# Nanobody mutations against a Chloroflexota transcriptional regulator

The target is a transcriptional regulator from Chloroflexota.

Target sequence: MMIDIVARSERPLTRTEIVNRLNRKKTPHLINMMDALVEDGVFSRSIVTFNNGVTGYVYSVARQFARE

Starting nanobody (VHH), numbered sequentially: QVQLVESGGGLVQAEGSLRLSCLVSGDISDYLFMGWYRQAPGKQREFVARILSIGLTDYADSVRGRFTISKDNSKKTLYLQMGSLQPEDTAVYYCRLRMVEAYWGQGTQVTVSS

Predicted complex (target, then binder):
Amino acid sequence: MMIDIVARSERPLTRTEIVNRLNRKKTPHLINMMDALVEDGVFSRSIVTFNNGVTGYVYSVARQFARE
Amino acid sequence: QVQLVESGGGLVQAEGSLRLSCLVSGDISDYLFMGWYRQAPGKQREFVARILSIGLTDYADSVRGRFTISKDNSKKTLYLQMGSLQPEDTAVYYCRLRMVEAYWGQGTQVTVSS
């Protein structure tokens, strides 16, 4: 499940990493779910720059859940 | 189709307690979280509490320590135990379930008198 995948990760994950661990295709539908979880305060989304200069989003469980 | 039905609201004196229930029907095997929201007259709907499918919980600061969210997956029921109620907690309380789409109940009125 998406929340479990992100919550168990030791580092923030990209959209592609999340969908690959779900064994699913990266669709607008799944991207919308990830971003809906950000709006709801369940995920945090950050912008990162990769070594090749490309920027992208990474997701983690929001800080308040990590205290539990 | 997914339906949510709240119950347990009513009139209670300040410092009292209520337990709200939300009965869920339909296929929710892929749900992400459930939660409680409330809307007082003339105010915007606000987050109260949420519980993730994996069991982690979060609360609005205004209710932390007084309210407890829980769920019973076998009964498909979400609960909100409300303690130390104050007149400021007066609102219509809504159950919410998040999957791909968000589903809302019709709401249950909670009125706290001084």

Every gain, loss or lack of effect described here, like every structure, is computed rather than measured.

## 1. Binder Asp58 and Arg98

The first mutant has glutamate in place of Asp58 in CDR2 and tryptophan in place of Arg98 in CDR3. The starting design, the initial baseline, has no reliable pose from which to read contacts. Predicted binding is reduced. The mutant cannot be placed reliably either, so the loss is unexplained.

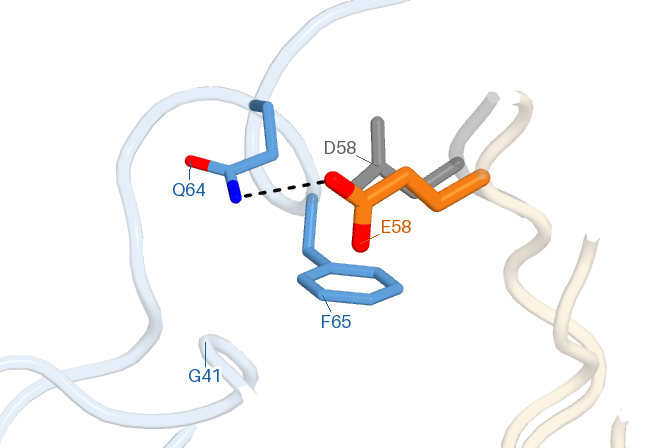
Glutamate (orange) in place of Asp58 (gray), with target Gly41, Gln64 and Phe65 (blue). These views use one predicted model apiece and draw its polar contacts as dashes; the discussion ignores those that don't recur across predictions.

## 2. Binder Arg96

Tyrosine goes in place of Arg96 in CDR3, whose partners in the baseline are unknown. Predicted binding is essentially unchanged, and arginine stays. The tyrosine only grazes target Asp40.

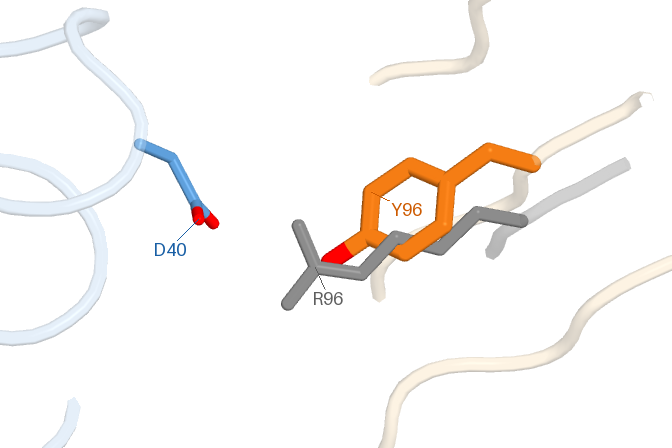
Tyrosine in place of Arg96, with target Asp40.

## 3. Binder Phe33 and Leu52

This mutant has proline in place of Phe33 in CDR1 and aspartate in place of Leu52 in CDR2, again with no dependable starting contacts. It comes out behind in the prediction and is dropped. Its pose is too uncertain to suggest why.

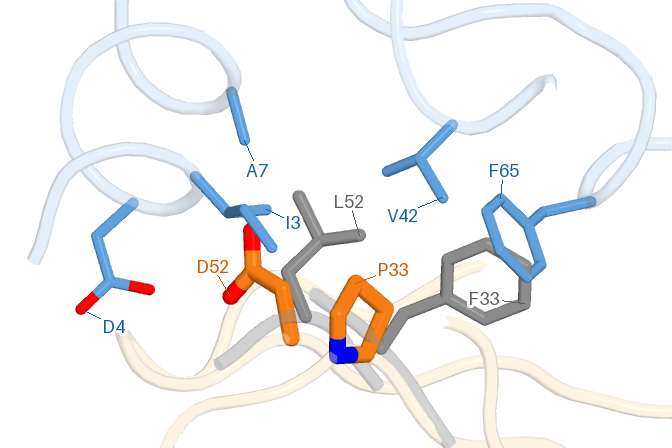
Proline in place of Phe33 and aspartate in place of Leu52, with the old binder overlaid on the new pose beside target Ile3, Val42 and Phe65.

## 4. Binder Phe33 and Ser53

Histidine goes in place of Phe33, and glycine in place of Ser53 in CDR2. Neither old residue has assignable contacts. Predicted binding is greatly improved, and this mutant becomes the baseline.

His33 lies against target Asp40 and hydrogen-bonds to it, which a phenylalanine side chain cannot do. Gly53 has no consistent partner but may let the loop bend more easily. The two contributions cannot be separated.

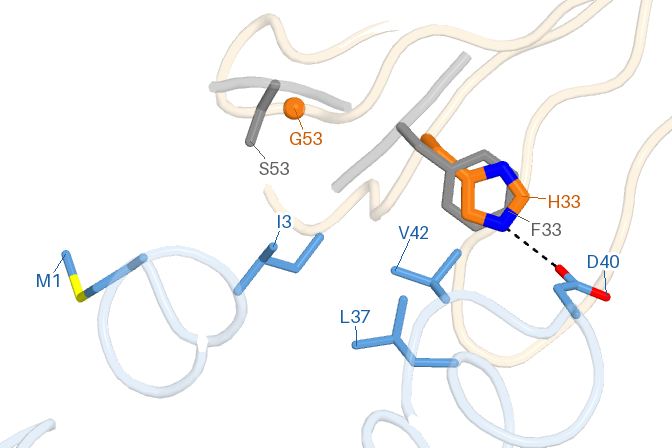
Histidine in place of Phe33 and glycine in place of Ser53, with target Met1, Ile3, Leu37, Asp40 and Val42.

## 5. Binder Arg96

Asparagine goes in place of Arg96, which now forms a salt bridge with target Asp40. The mutation is predicted to destabilize the complex and is not kept. Asn96 makes no lasting contact, probably because it is too short and lacks the charge to pair with the carboxylate. The earlier, neutral tyrosine mutation was made in a design with no established bridge to lose.

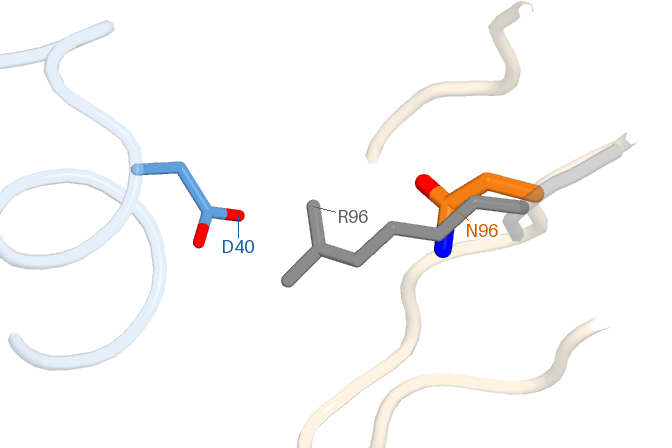
Asparagine in place of Arg96, with target Asp40.

## 6. Binder Tyr31 and Thr57

The mutations are valine in place of Tyr31, a CDR1 residue without a steady partner, and arginine in place of Thr57, a CDR2 residue that brushes target Phe65. The pair comes out ahead in the prediction and joins the baseline.

Arg57 rests against target Glu68, forms a salt bridge with it, and shares a backbone hydrogen bond with target Ala66. Val31 only skims target Met1. Binder Ile54 and Leu56 lose their packing with target Ile3 and Phe65, respectively, and binder Asp58 loses a hydrogen bond to target Gln64. The arginine's contacts plausibly outweigh these losses, though it is not tested alone.

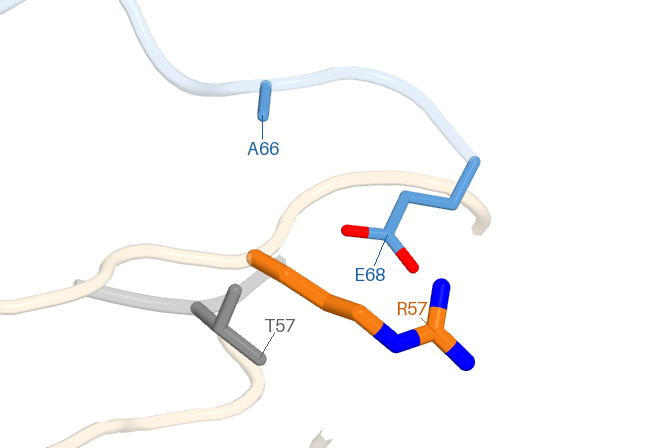
Arginine in place of Thr57, with target Ala66 and Glu68.

## 7. Binder Asp58

Leucine goes in place of Asp58, which forms a salt bridge with target Arg63 and sits against target Phe65. Predicted binding is sharply reduced, so aspartate stays.

Leu58 contacts target Gln64 and Phe65, while binder Ile54 and Leu56 gain packing with target Ile3 and Glu68. This extra packing apparently cannot replace the charge pair.

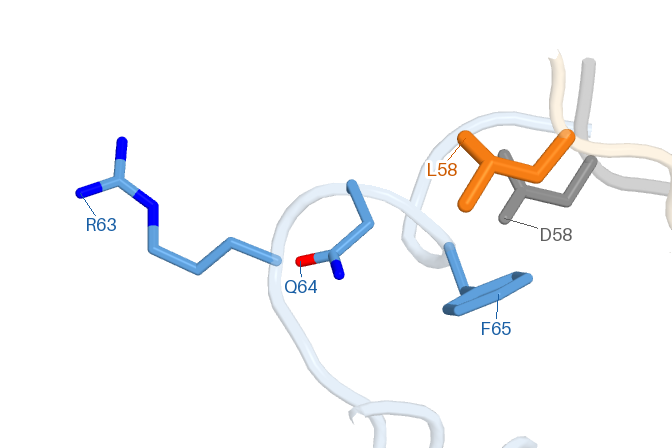
Leucine in place of Asp58, with target Arg63, Gln64 and Phe65.

## 8. Binder Arg50 and Leu52

This CDR2 mutant has leucine in place of Arg50 and phenylalanine in place of Leu52. Arg50 hydrogen-bonds to the backbone of target Asp40, and Leu52 covers a hydrophobic patch of target Ile3, Val42 and Phe65. The pair is predicted to impair binding severely and is discarded.

Leu50 trades the hydrogen bond for contact with target Phe65, and Phe52 covers the same patch as before. The lost bond, the bulkier ring or both could be responsible.

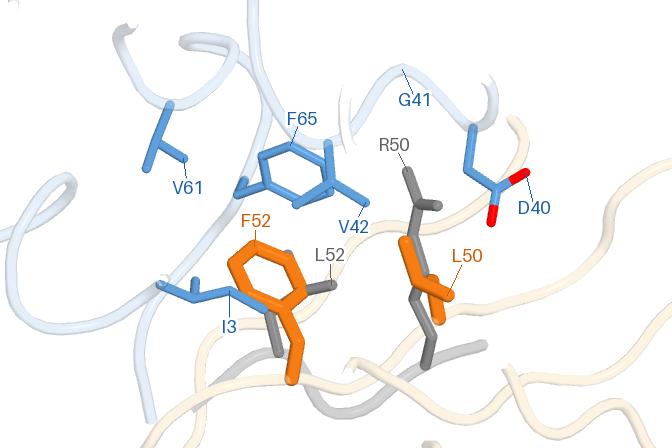
Leucine in place of Arg50 and phenylalanine in place of Leu52, with target Ile3, Asp40, Val42 and Phe65.

## 9. Binder Ala102

Serine goes in place of Ala102, a CDR3 residue with no regular target contact. Predicted binding is about the same, and the baseline stands. Serine finds no partner either, which fits the result, although binder Arg98 loses its packing against target Asp40.

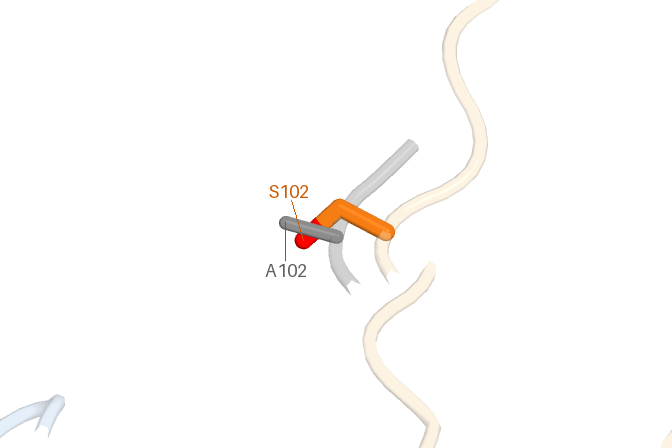
Serine in place of Ala102, with no target residue near enough to show.

## 10. Binder Gly55 and Asp58

Tryptophan goes in place of Gly55 in CDR2, and glycine in place of Asp58. Gly55 shares a backbone hydrogen bond with target Glu68, while Asp58 engages target Arg63 and Phe65. The mutant comes out behind in the prediction and is set aside.

Trp55 keeps the backbone bond and leans on target Arg67, and binder Arg50 gains contact with target Phe65. Gly58 hardly reaches that ring and cannot form the salt bridge, which is the likelier source of the loss.

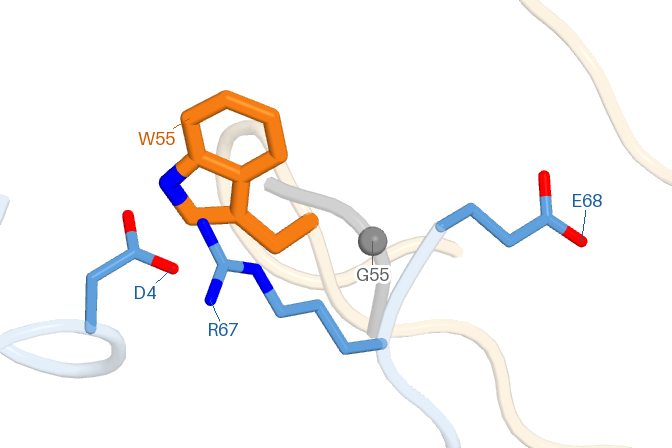
Tryptophan in place of Gly55, with target Asp4, Arg67 and Glu68.

## 11. Binder Gly53 and Asp58

The mutations are threonine in place of Gly53, which lightly touches target Met1 and Asp4, and methionine in place of Asp58, the partner of target Arg63. They are predicted to destabilize the complex strongly, and neither is kept.

Thr53 meets target Met1, and Met58 lies against target Gln64 and Phe65. Binder Ile54 and Leu56 regain target Ile3 and Phe65. As with leucine at 58, the missing salt bridge probably dominates, though threonine may contribute.

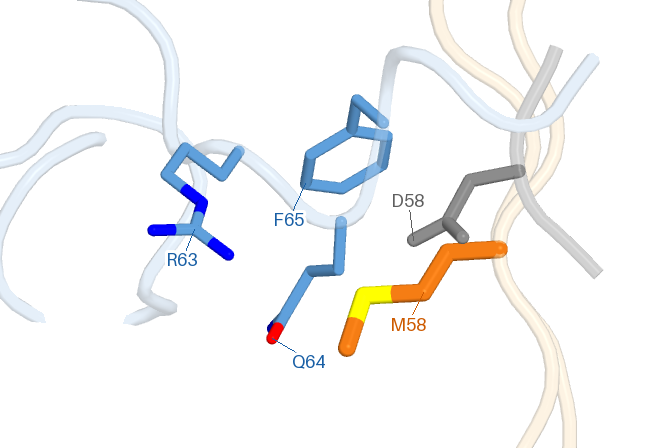
Methionine in place of Asp58, with target Arg63, Gln64 and Phe65.

## 12. Binder Asp30 and Gly53

Tryptophan goes in place of Asp30 in CDR1, and asparagine in place of the lightly engaged Gly53. Asp30 has a salt bridge to target Arg24, a hydrogen bond to target His29 and packing with target Met33. Predicted binding is effectively unchanged, so the baseline remains.

Trp30 retains only the methionine contact, and Asn53 grazes target Met1 and Ile3. Binder Ile54, Leu56 and Asp58 recover the contacts lost in mutant 6. Either these compensate, or the polar contacts of Asp30 are worth little.

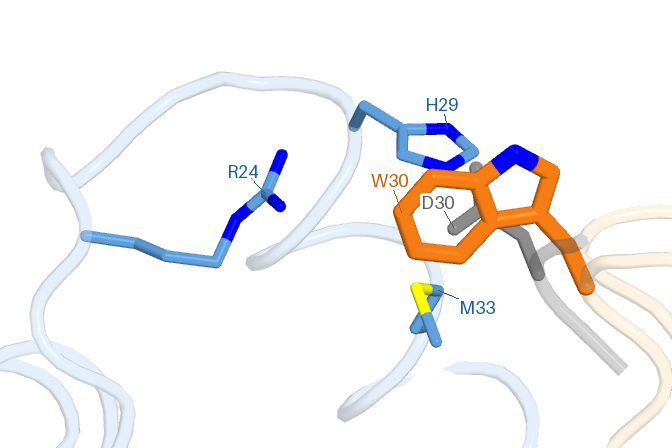
Tryptophan in place of Asp30, with target Arg24, His29 and Met33.

## 13. Binder Glu101

Aspartate goes in place of Glu101, which has no persistent target contact in CDR3. The mutant comes out level in the prediction and is not adopted. The shorter side chain keeps the charge and is equally unengaged, which probably explains the result.

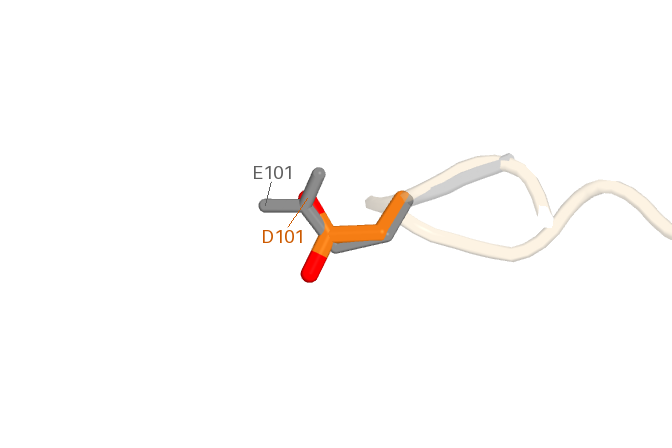
Aspartate in place of Glu101, with no target residue close enough to draw.

## 14. Binder Asp30 and Leu52

This mutant has histidine in place of Asp30, which contacts target Arg24, His29 and Met33, and tyrosine in place of Leu52 on the hydrophobic patch. Predicted binding is greatly reduced, and both mutations are dropped.

His30 has no stable contact, while Tyr52 stays on the patch. Binder Leu56 gains packing with target Phe65 as binder Asp58 loses it, and binder Val100 leaves target Met33. Since losing Asp30 is tolerated in mutant 12, crowding by an aromatic ring at 52 is the stronger suspect, consistent with mutant 8.

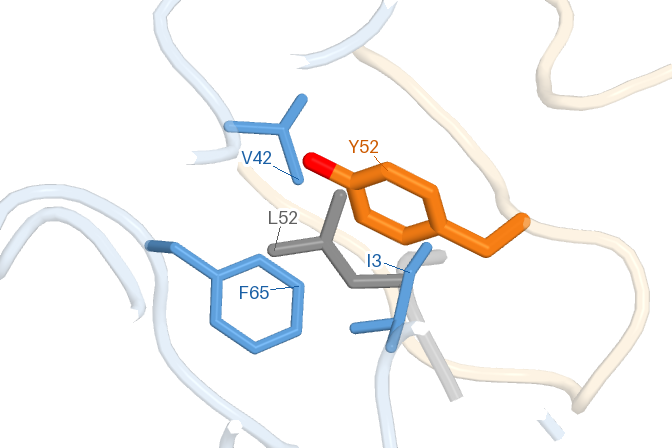
Tyrosine in place of Leu52, with target Ile3, Val42 and Phe65.

## 15. Binder Tyr59

Arginine goes in place of Tyr59, a CDR2 residue in marginal contact with target Arg63. The mutation is predicted to improve binding and enters the baseline. Arg59 has no steady partner on the target, so the contacts do not explain the gain.

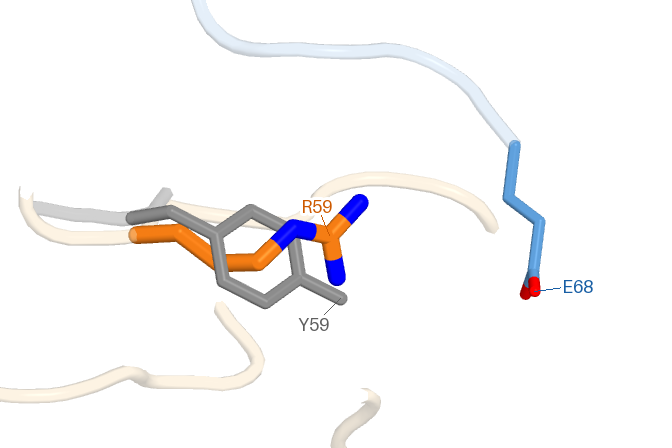
Arginine in place of Tyr59, with target Glu68.

## 16. Binder Asp58 and Arg98

Alanine goes in place of Asp58, and phenylalanine in place of Arg98. Asp58 still engages target Arg63 and Phe65. Arg98 lies against target Ala36 and Asp40 and forms salt bridges with target Glu39 and Asp40. The mutant comes out far behind in the prediction and is rejected. It no longer has a reliable pose, plausibly because both loops lose charged anchors at once.

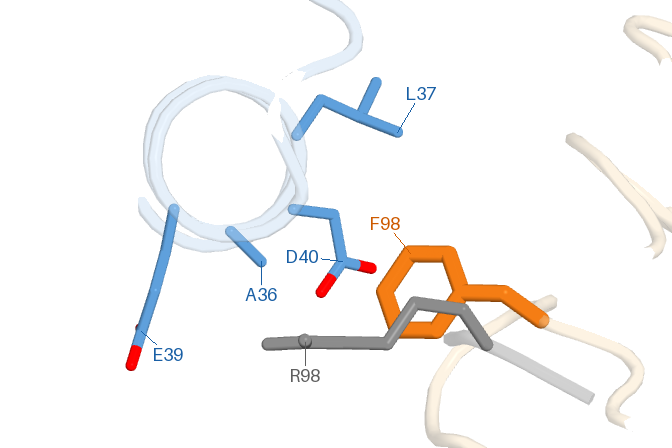
Phenylalanine in place of Arg98, with target Ala36, Leu37, Glu39 and Asp40.

## The resulting design

Mutant 15 is the best overall, with a confidently modelled interface and predicted binding far above that of the start. It carries the new residues Val31, His33, Gly53, Arg57 and Arg59.

Final sequence: QVQLVESGGGLVQAEGSLRLSCLVSGDISDVLHMGWYRQAPGKQREFVARILGIGLRDRADSVRGRFTISKDNSKKTLYLQMGSLQPEDTAVYYCRLRMVEAYWGQGTQVTVSS

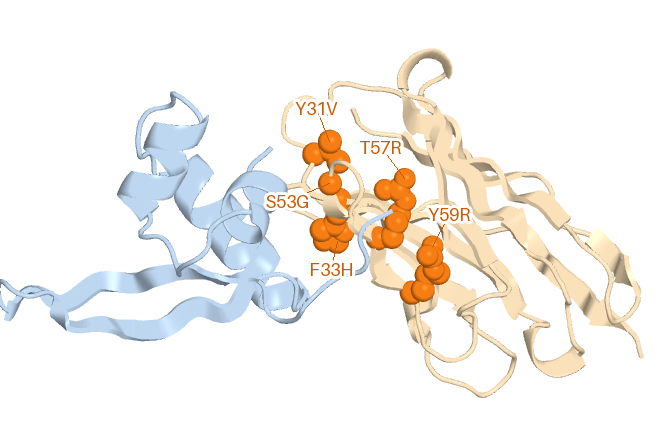
The final complex, with the target pale blue, the binder pale orange and side chains that differ from the start as orange spheres.

## What the predictions favor

The predictions favor matched charges around a small hydrophobic contact. Single mutations support binder Asp58 opposite target Arg63 and binder Arg96 opposite target Asp40. Binder His33, Arg50 and Arg98 also converge on that target aspartate, suggesting a need for hydrogen-bond donors and positive charge there. Binder Leu52 suits the target's Ile3, Val42 and Phe65 patch, while binder Gly55 and Arg57 hold target Glu68 and Ala66 through backbone bonds and a salt bridge. Arginine is also favored at binder position 59, for no evident reason.

In the binder, avoid uncharged replacements at 58 and 96, even when they add packing. Aromatics at 52 and hydrophobic residues at 50 or 98 also look unfavorable, though they appear only in double mutants. Position 30 seems more tolerant than its contacts suggest, and conservative changes at 101 and 102 make little predicted difference.